# Side-chain changes in a minibinder for a bacterial MPN domain-containing protein

The target is an MPN domain-containing protein from bacteria.

Target sequence: MTLTIAIADRDELCRRAAGSRNEVCGLLLGSGLRVERLLACRNVAADPAVRFEIDPAALIGAHRAARNGGPAVIGHYHSHPSGDARPSPRDAADAAPDGSIWIVVAGDTVTAWRAVAAGAWHGRFDPLPITPGPDRL

Starting binder sequence: FEQVEPGLYVDIERKDGKVEASVYDRRAAGLIPGIKYRALDLGETAIVEFEYKDKRYIVTVPI

All structures and binding outcomes here are computed predictions, and none has been checked by experiment.

## Round 1: Asp11Tyr

With Asp11Tyr, the binder is predicted to bind the target far less readily. In the starting design, Asp11 sits on the binder's second strand, rests against target Ile60 and forms salt bridges with target Arg64 and Arg67. The tyrosine variant cannot be placed reliably on the target, so its contacts are unknown. A bulky, neutral ring is probably a poor substitute for a small acid facing arginines. The starting design remains the parent, the best design so far and the basis for the next change.

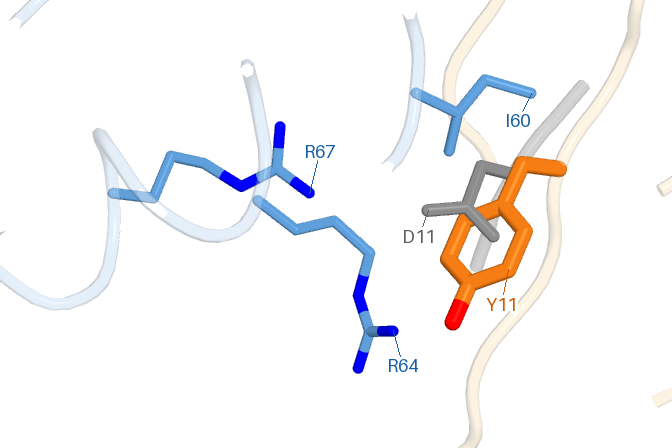
Asp11Tyr near target Ile60, Arg64 and Arg67, with the old side chain in gray, the new one in orange and target residues in blue. Dashes in these pictures mark polar contacts in a single prediction; only those that persist from model to model count as bonds in the text.

## Round 2: Ala29His

The modelled interaction between the target and the Ala29His variant is essentially unaffected. Ala29, on the binder's fourth strand, touches target Phe52 and His76, and histidine keeps these contacts while reaching target Trp102. Elsewhere, binder Lys15 gains a hydrogen bond to the backbone of target Arg67, while binder Phe1 and Ala28 lose contact with target Pro56 and Ala95, respectively. The gains and losses may cancel. The parent keeps Ala29.

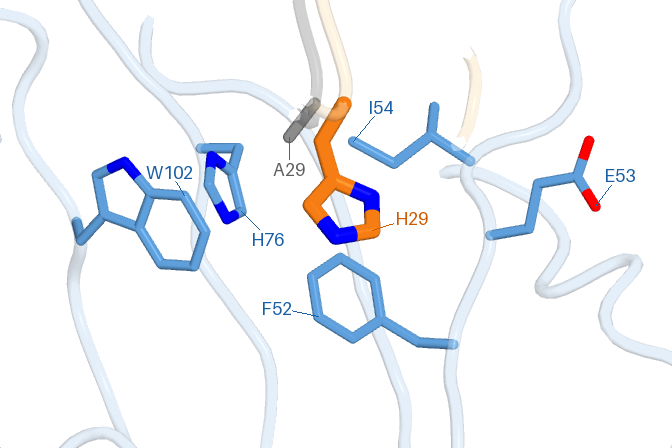
Ala29His with target Phe52, Glu53, Ile54, His76 and Trp102.

## Round 3: Ala29Ser

As I read the prediction, Ala29Ser is a non-event for binding. Serine gives up alanine's contacts with target Phe52 and His76 and only grazes target Asp98 and Ser100. Since neither the larger histidine nor the small, polar serine shifts the outcome, packing at this position seems to contribute little. The change is not carried forward.

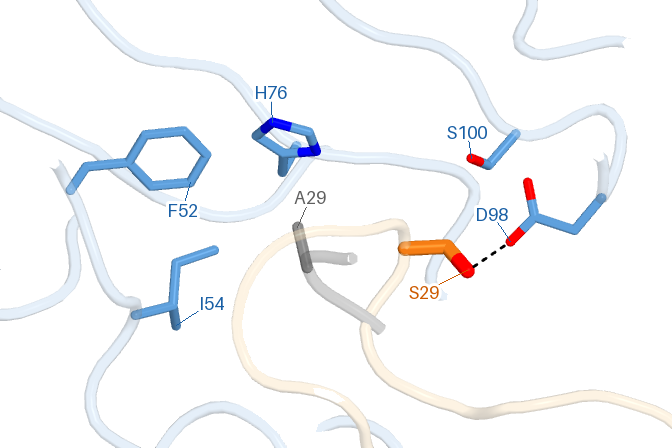
Ala29Ser with target Phe52, Ile54, His76, Asp98 and Ser100.

## Round 4: Arg26Thr

Variant Arg26Thr is predicted to be strongly affinity-enhancing. Arg26, in a binder loop, lies against target Glu53 and forms a salt bridge with it. Threonine hydrogen-bonds to Glu53 instead, fits against target Glu53, Ile54 and Pro56, and makes a backbone-to-backbone hydrogen bond with Ile54. Nearby, binder Arg27 shifts from target Asp94 to Glu53, binder Ala29 gains target Ile54, and binder Ala28 loses target Ala95.

The shorter side chain probably lets the loop come close enough for the backbones to pair, which may be worth more than a salt bridge on a long, flexible side chain. This variant becomes the parent.

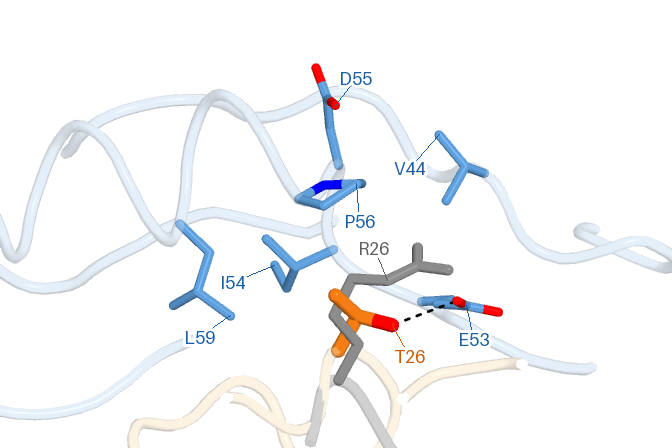
Arg26Thr with target Val44, Glu53, Ile54, Asp55, Pro56 and Leu59.

## Round 5: Arg27Glu

The Arg27Glu change severely hurts predicted binding. In the parent, binder loop residue Arg27 forms a salt bridge with target Glu53, although it also lies near the positive charge of target Arg51. Glutamate still touches Glu53, but puts a negative charge close to both that residue and target Asp94. Binder Thr26 also loses its packing against target Ile54. Turning attraction into repulsion likely unsettles the loop, and Arg27 stays.

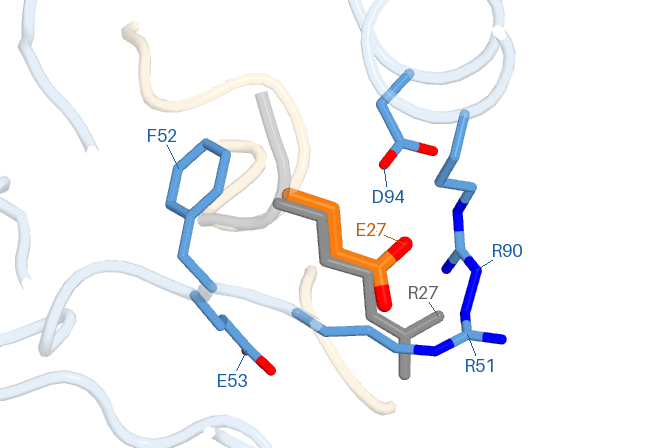
Arg27Glu with target Arg51, Phe52, Glu53, Arg90 and Asp94.

## Round 6: Ile12Val

Following Ile12Val, the modelled complex shows improved binding. This residue on the binder's second strand hydrogen-bonds to target Arg64 through its backbone, both before and after the change. Valine is one carbon smaller and keeps the branched shape that suits a strand, but the contacts do not explain the gain. Val12 joins Thr26 in the parent.

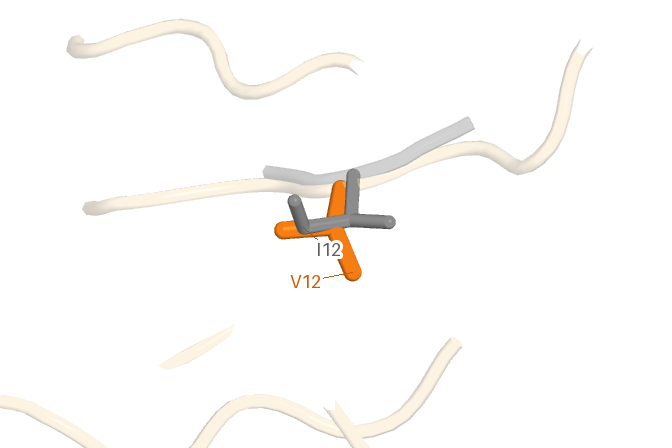
Ile12Val, with no target residue near enough to be drawn.

## Round 7: Phe1Arg

Carrying Phe1Arg, the binder is expected to bind the target much less readily. Phe1, at the binder's amino terminus, covers Pro56, Ala57 and Ile60 on a target helix. Arginine retains Ala57 and Ile60 but loses Pro56, and the salt bridge from binder Arg27 to target Glu53 also disappears. This nonpolar patch probably suits a flat ring better than a flexible, charged side chain. The parent keeps Phe1.

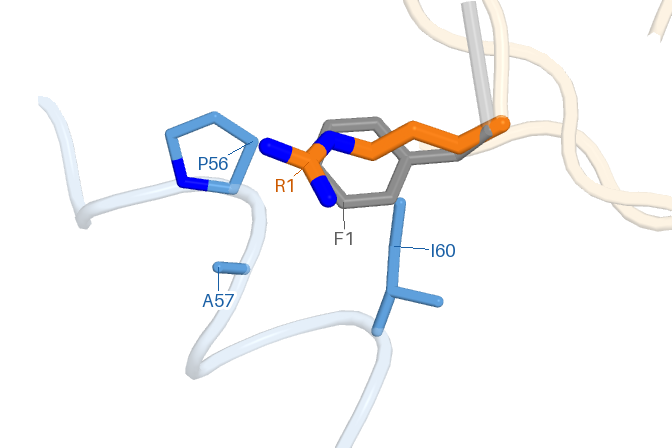
Phe1Arg with target Pro56, Ala57 and Ile60.

## Round 8: Leu31Pro

The computed interaction between the target and the Leu31Pro variant suffers. On the binder's fourth strand, leucine and proline both contact target His63, so the differences lie elsewhere. Binder Thr26 loses its hydrogen bond to target Glu53, and binder Arg27 moves its packing from Glu53 to target Asp94, forming a salt bridge there. Binder Ala29 trades contact with target Ile54 for a backbone hydrogen bond to His63. Proline restricts the backbone and lacks an amide hydrogen, so it may distort the strand and the preceding loop. Leu31 stays.

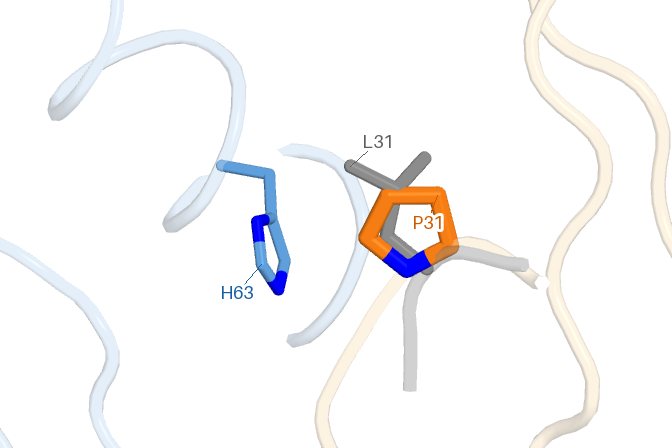
Leu31Pro with target His63.

## Round 9: Phe1Asp

I read Phe1Asp as a large loss for predicted binding. Where the binder's phenylalanine spans target Pro56, Ala57 and Ile60, aspartate reaches only Ile60. Target Glu53 also loses its hydrogen bond and packing with binder Thr26, and its salt bridge with binder Arg27. Both charge signs fare badly at position 1, which suggests that coverage of the nonpolar patch is what matters. The parent is unchanged.

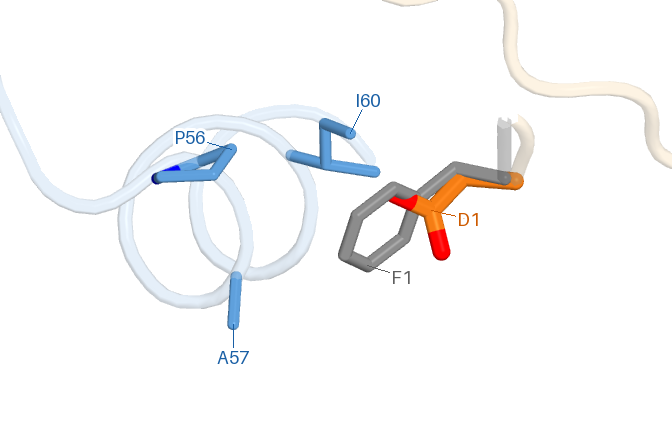
Phe1Asp with target Pro56, Ala57 and Ile60.

## Round 10: Leu31Gln

Variant Leu31Gln is computed to be roughly affinity-preserving. Leucine's packing against target His63 gives way to glancing contact with target His63, Arg67 and Asp98, while binder Arg27 gains contact with target Asp94. Close packing on His63 from this position therefore appears dispensable, at least with a replacement of similar length. The parent retains leucine.

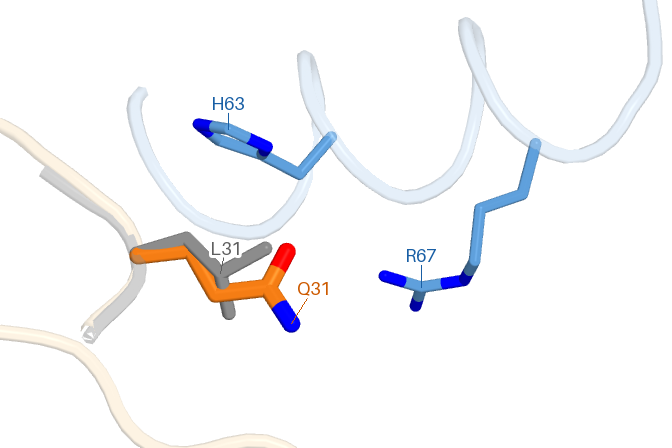
Leu31Gln with target His63 and Arg67.

## Round 11: Leu31Ser

The Leu31Ser change hurts modelled binding. Serine loses leucine's close fit against target His63 and merely brushes that residue and target Asp98, and binder Arg27 again picks up target Asp94. These contacts resemble those of the glutamine variant, so they do not account for the different outcome. One possibility is that a longer side chain supports this strand better than serine or proline can. The change is set aside.

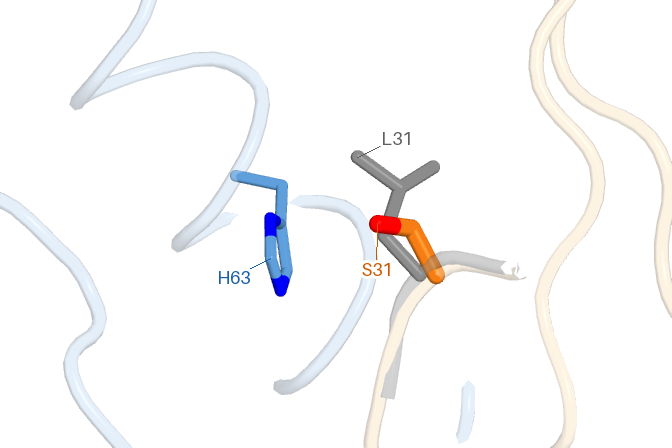
Leu31Ser with target His63.

## Round 12: Gly30Arg

Following Gly30Arg, the complex shows improved predicted binding. Gly30, on the binder's fourth strand, has only marginal contact with target Leu59. Arginine extends to a target loop, lying against Ala96 and forming a salt bridge with Asp98. Binder Asp11 loses its salt bridge to target Arg67, but the new contacts apparently outweigh that cost. Arg30 is carried forward alongside Val12 and Thr26.

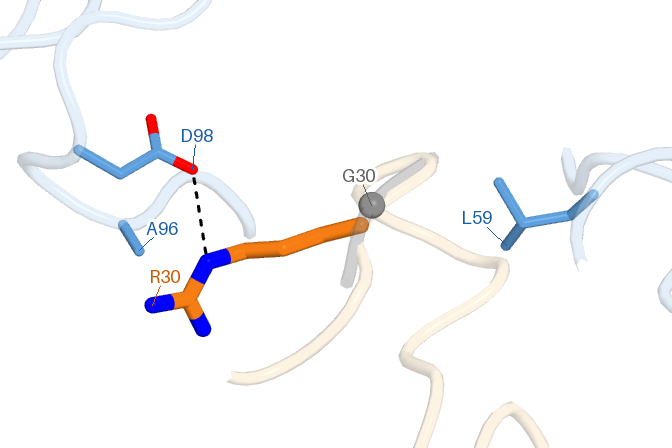
Gly30Arg with target Leu59, Ala96 and Asp98.

## Round 13: Ser22Ala

With Ser22Ala, the binder is predicted to bind the target much as before. This position on the binder's third strand only skims target Arg67, whether it holds serine or alanine. The hydroxyl seems to add little to the interface, and the parent keeps Ser22.

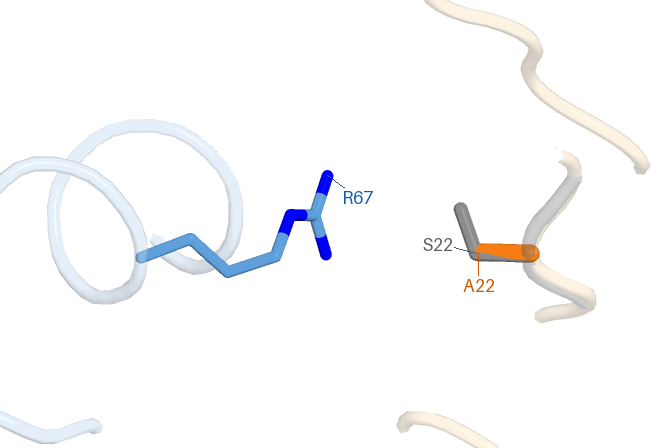
Ser22Ala with target Arg67.

## Round 14: Arg30Tyr

The predicted interaction with the target suffers in the Arg30Tyr variant. Tyrosine lies against target Ala96 and Asp98, so it reaches the same loop as the binder's arginine, but it cannot form the salt bridge with Asp98. This suggests that arginine's advantage comes from its charge more than from filling space. Arg30 stays.

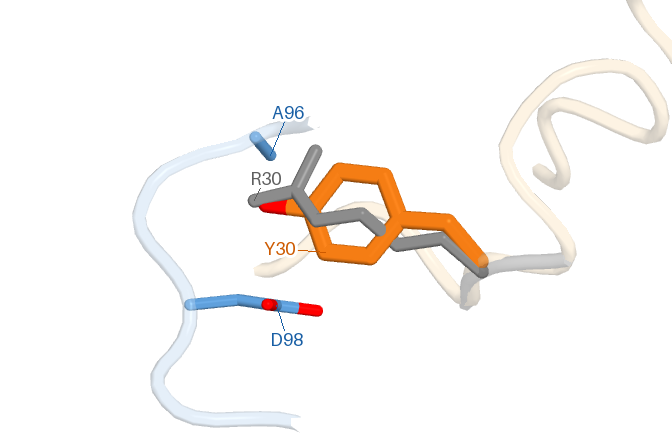
Arg30Tyr with target Ala96 and Asp98.

## Round 15: Gly7Asn

As I see it, Gly7Asn makes no real difference to computed binding. In this binder loop, glycine and asparagine alike are only just in reach of target Glu53. Binder Arg27 gains contact with target Asp94 and binder Ala29 loses target Ile54, with no evident net effect. The position appears peripheral, and Gly7 is retained.

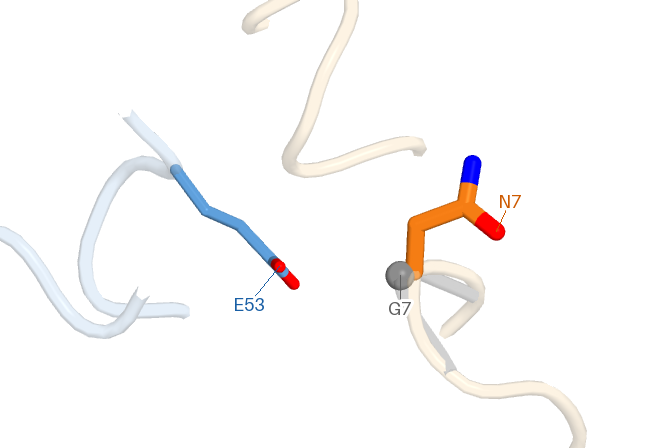
Gly7Asn with target Glu53.

## Round 16: Phe1Tyr

Variant Phe1Tyr is modelled as broadly affinity-preserving. Tyrosine covers target Pro56, Ala57 and Ile60 just as the binder's phenylalanine does. Set beside the arginine and aspartate variants, this supports the inference that an aromatic ring suits the patch, with the extra hydroxyl simply tolerated. The parent keeps Phe1.

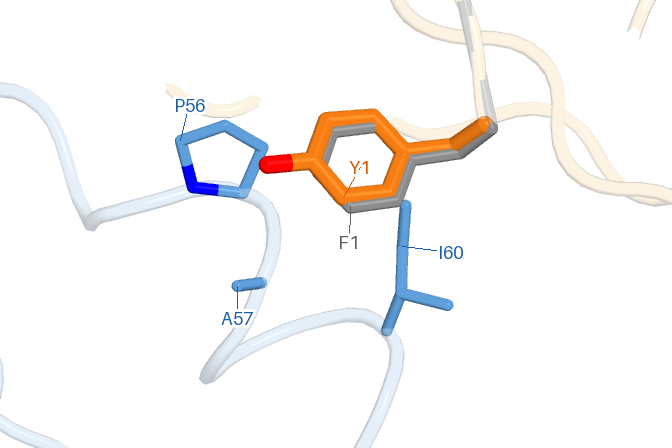
Phe1Tyr with target Pro56, Ala57 and Ile60.

## Round 17: Asp11Thr

The Asp11Thr change is expected to hurt binding. Threonine preserves the contact with target Ile60 but gives up aspartate's salt bridge with target Arg64. That arginine also loses its hydrogen bond to the backbone of binder Val12 and its packing with binder Glu13. Farther away, binder Arg27 gains target Asp94 and binder Ala29 loses target Ile54. Both neutral replacements at position 11 do worse than aspartate, so its charge may hold Arg64 in place for the neighboring binder residues. Asp11 stays.

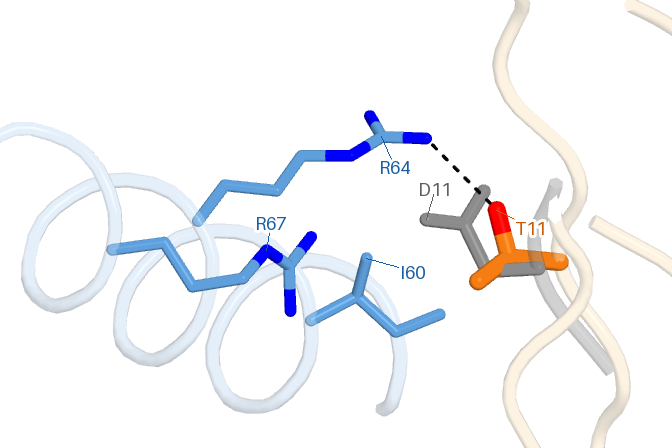
Asp11Thr with target Ile60, Arg64 and Arg67.

## The resulting design: Ile12Val, Arg26Thr and Gly30Arg

The highest-ranked design in the series is the parent from round 12, which carries Ile12Val, Arg26Thr and Gly30Arg. Its predicted binding is far better than that of the starting design, and its interface is modelled with confidence.

Final binder sequence: FEQVEPGLYVDVERKDGKVEASVYDTRAARLIPGIKYRALDLGETAIVEFEYKDKRYIVTVPI

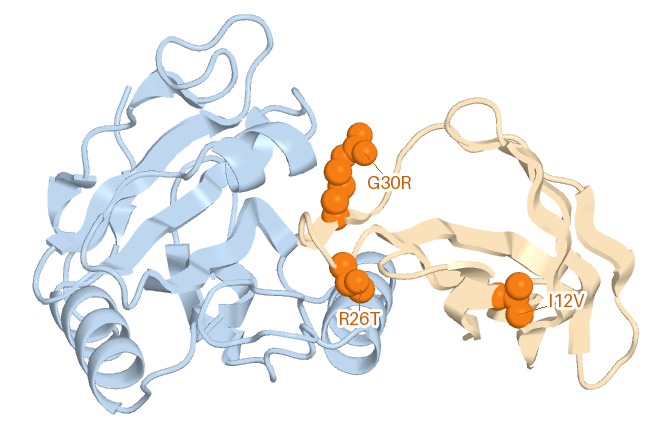
The whole final complex, with the target in pale blue, the binder in pale orange and the side chains of binder Val12, Thr26 and Arg30 as orange spheres.

## What the predictions favor against this target

Along the target's helical face, the predictions favor aromatic side chains over the nonpolar surface and acids beside the arginines. Phenylalanine or tyrosine at binder position 1 covers target Pro56, Ala57 and Ile60, while binder Asp11 pairs with target Arg64. In the final model, binder Tyr9 also touches target Pro56, binder Glu13 pairs with target Arg67, and binder Tyr24 lies across target Leu59, Ile60 and His63 while hydrogen-bonding to Arg67. No round varies Tyr9, Glu13 or Tyr24, so their importance is untested.

Around target Glu53 and Ile54, the favored arrangement is a compact threonine at binder position 26, with the backbones hydrogen-bonded, followed by Arg27 to pair with Glu53. Another arginine at binder position 30 complements target Asp98. Valine is preferred to isoleucine at binder position 12 for reasons the contacts do not show, and leucine or glutamine serves at position 31. Binder positions 7, 22 and 29 tolerate the replacements tried.

On the binder, the predictions argue against a charged residue at position 1, loss of the acid at 11, a long arginine at 26, an acid at 27, an uncharged glycine or tyrosine at 30, and proline or serine at 31.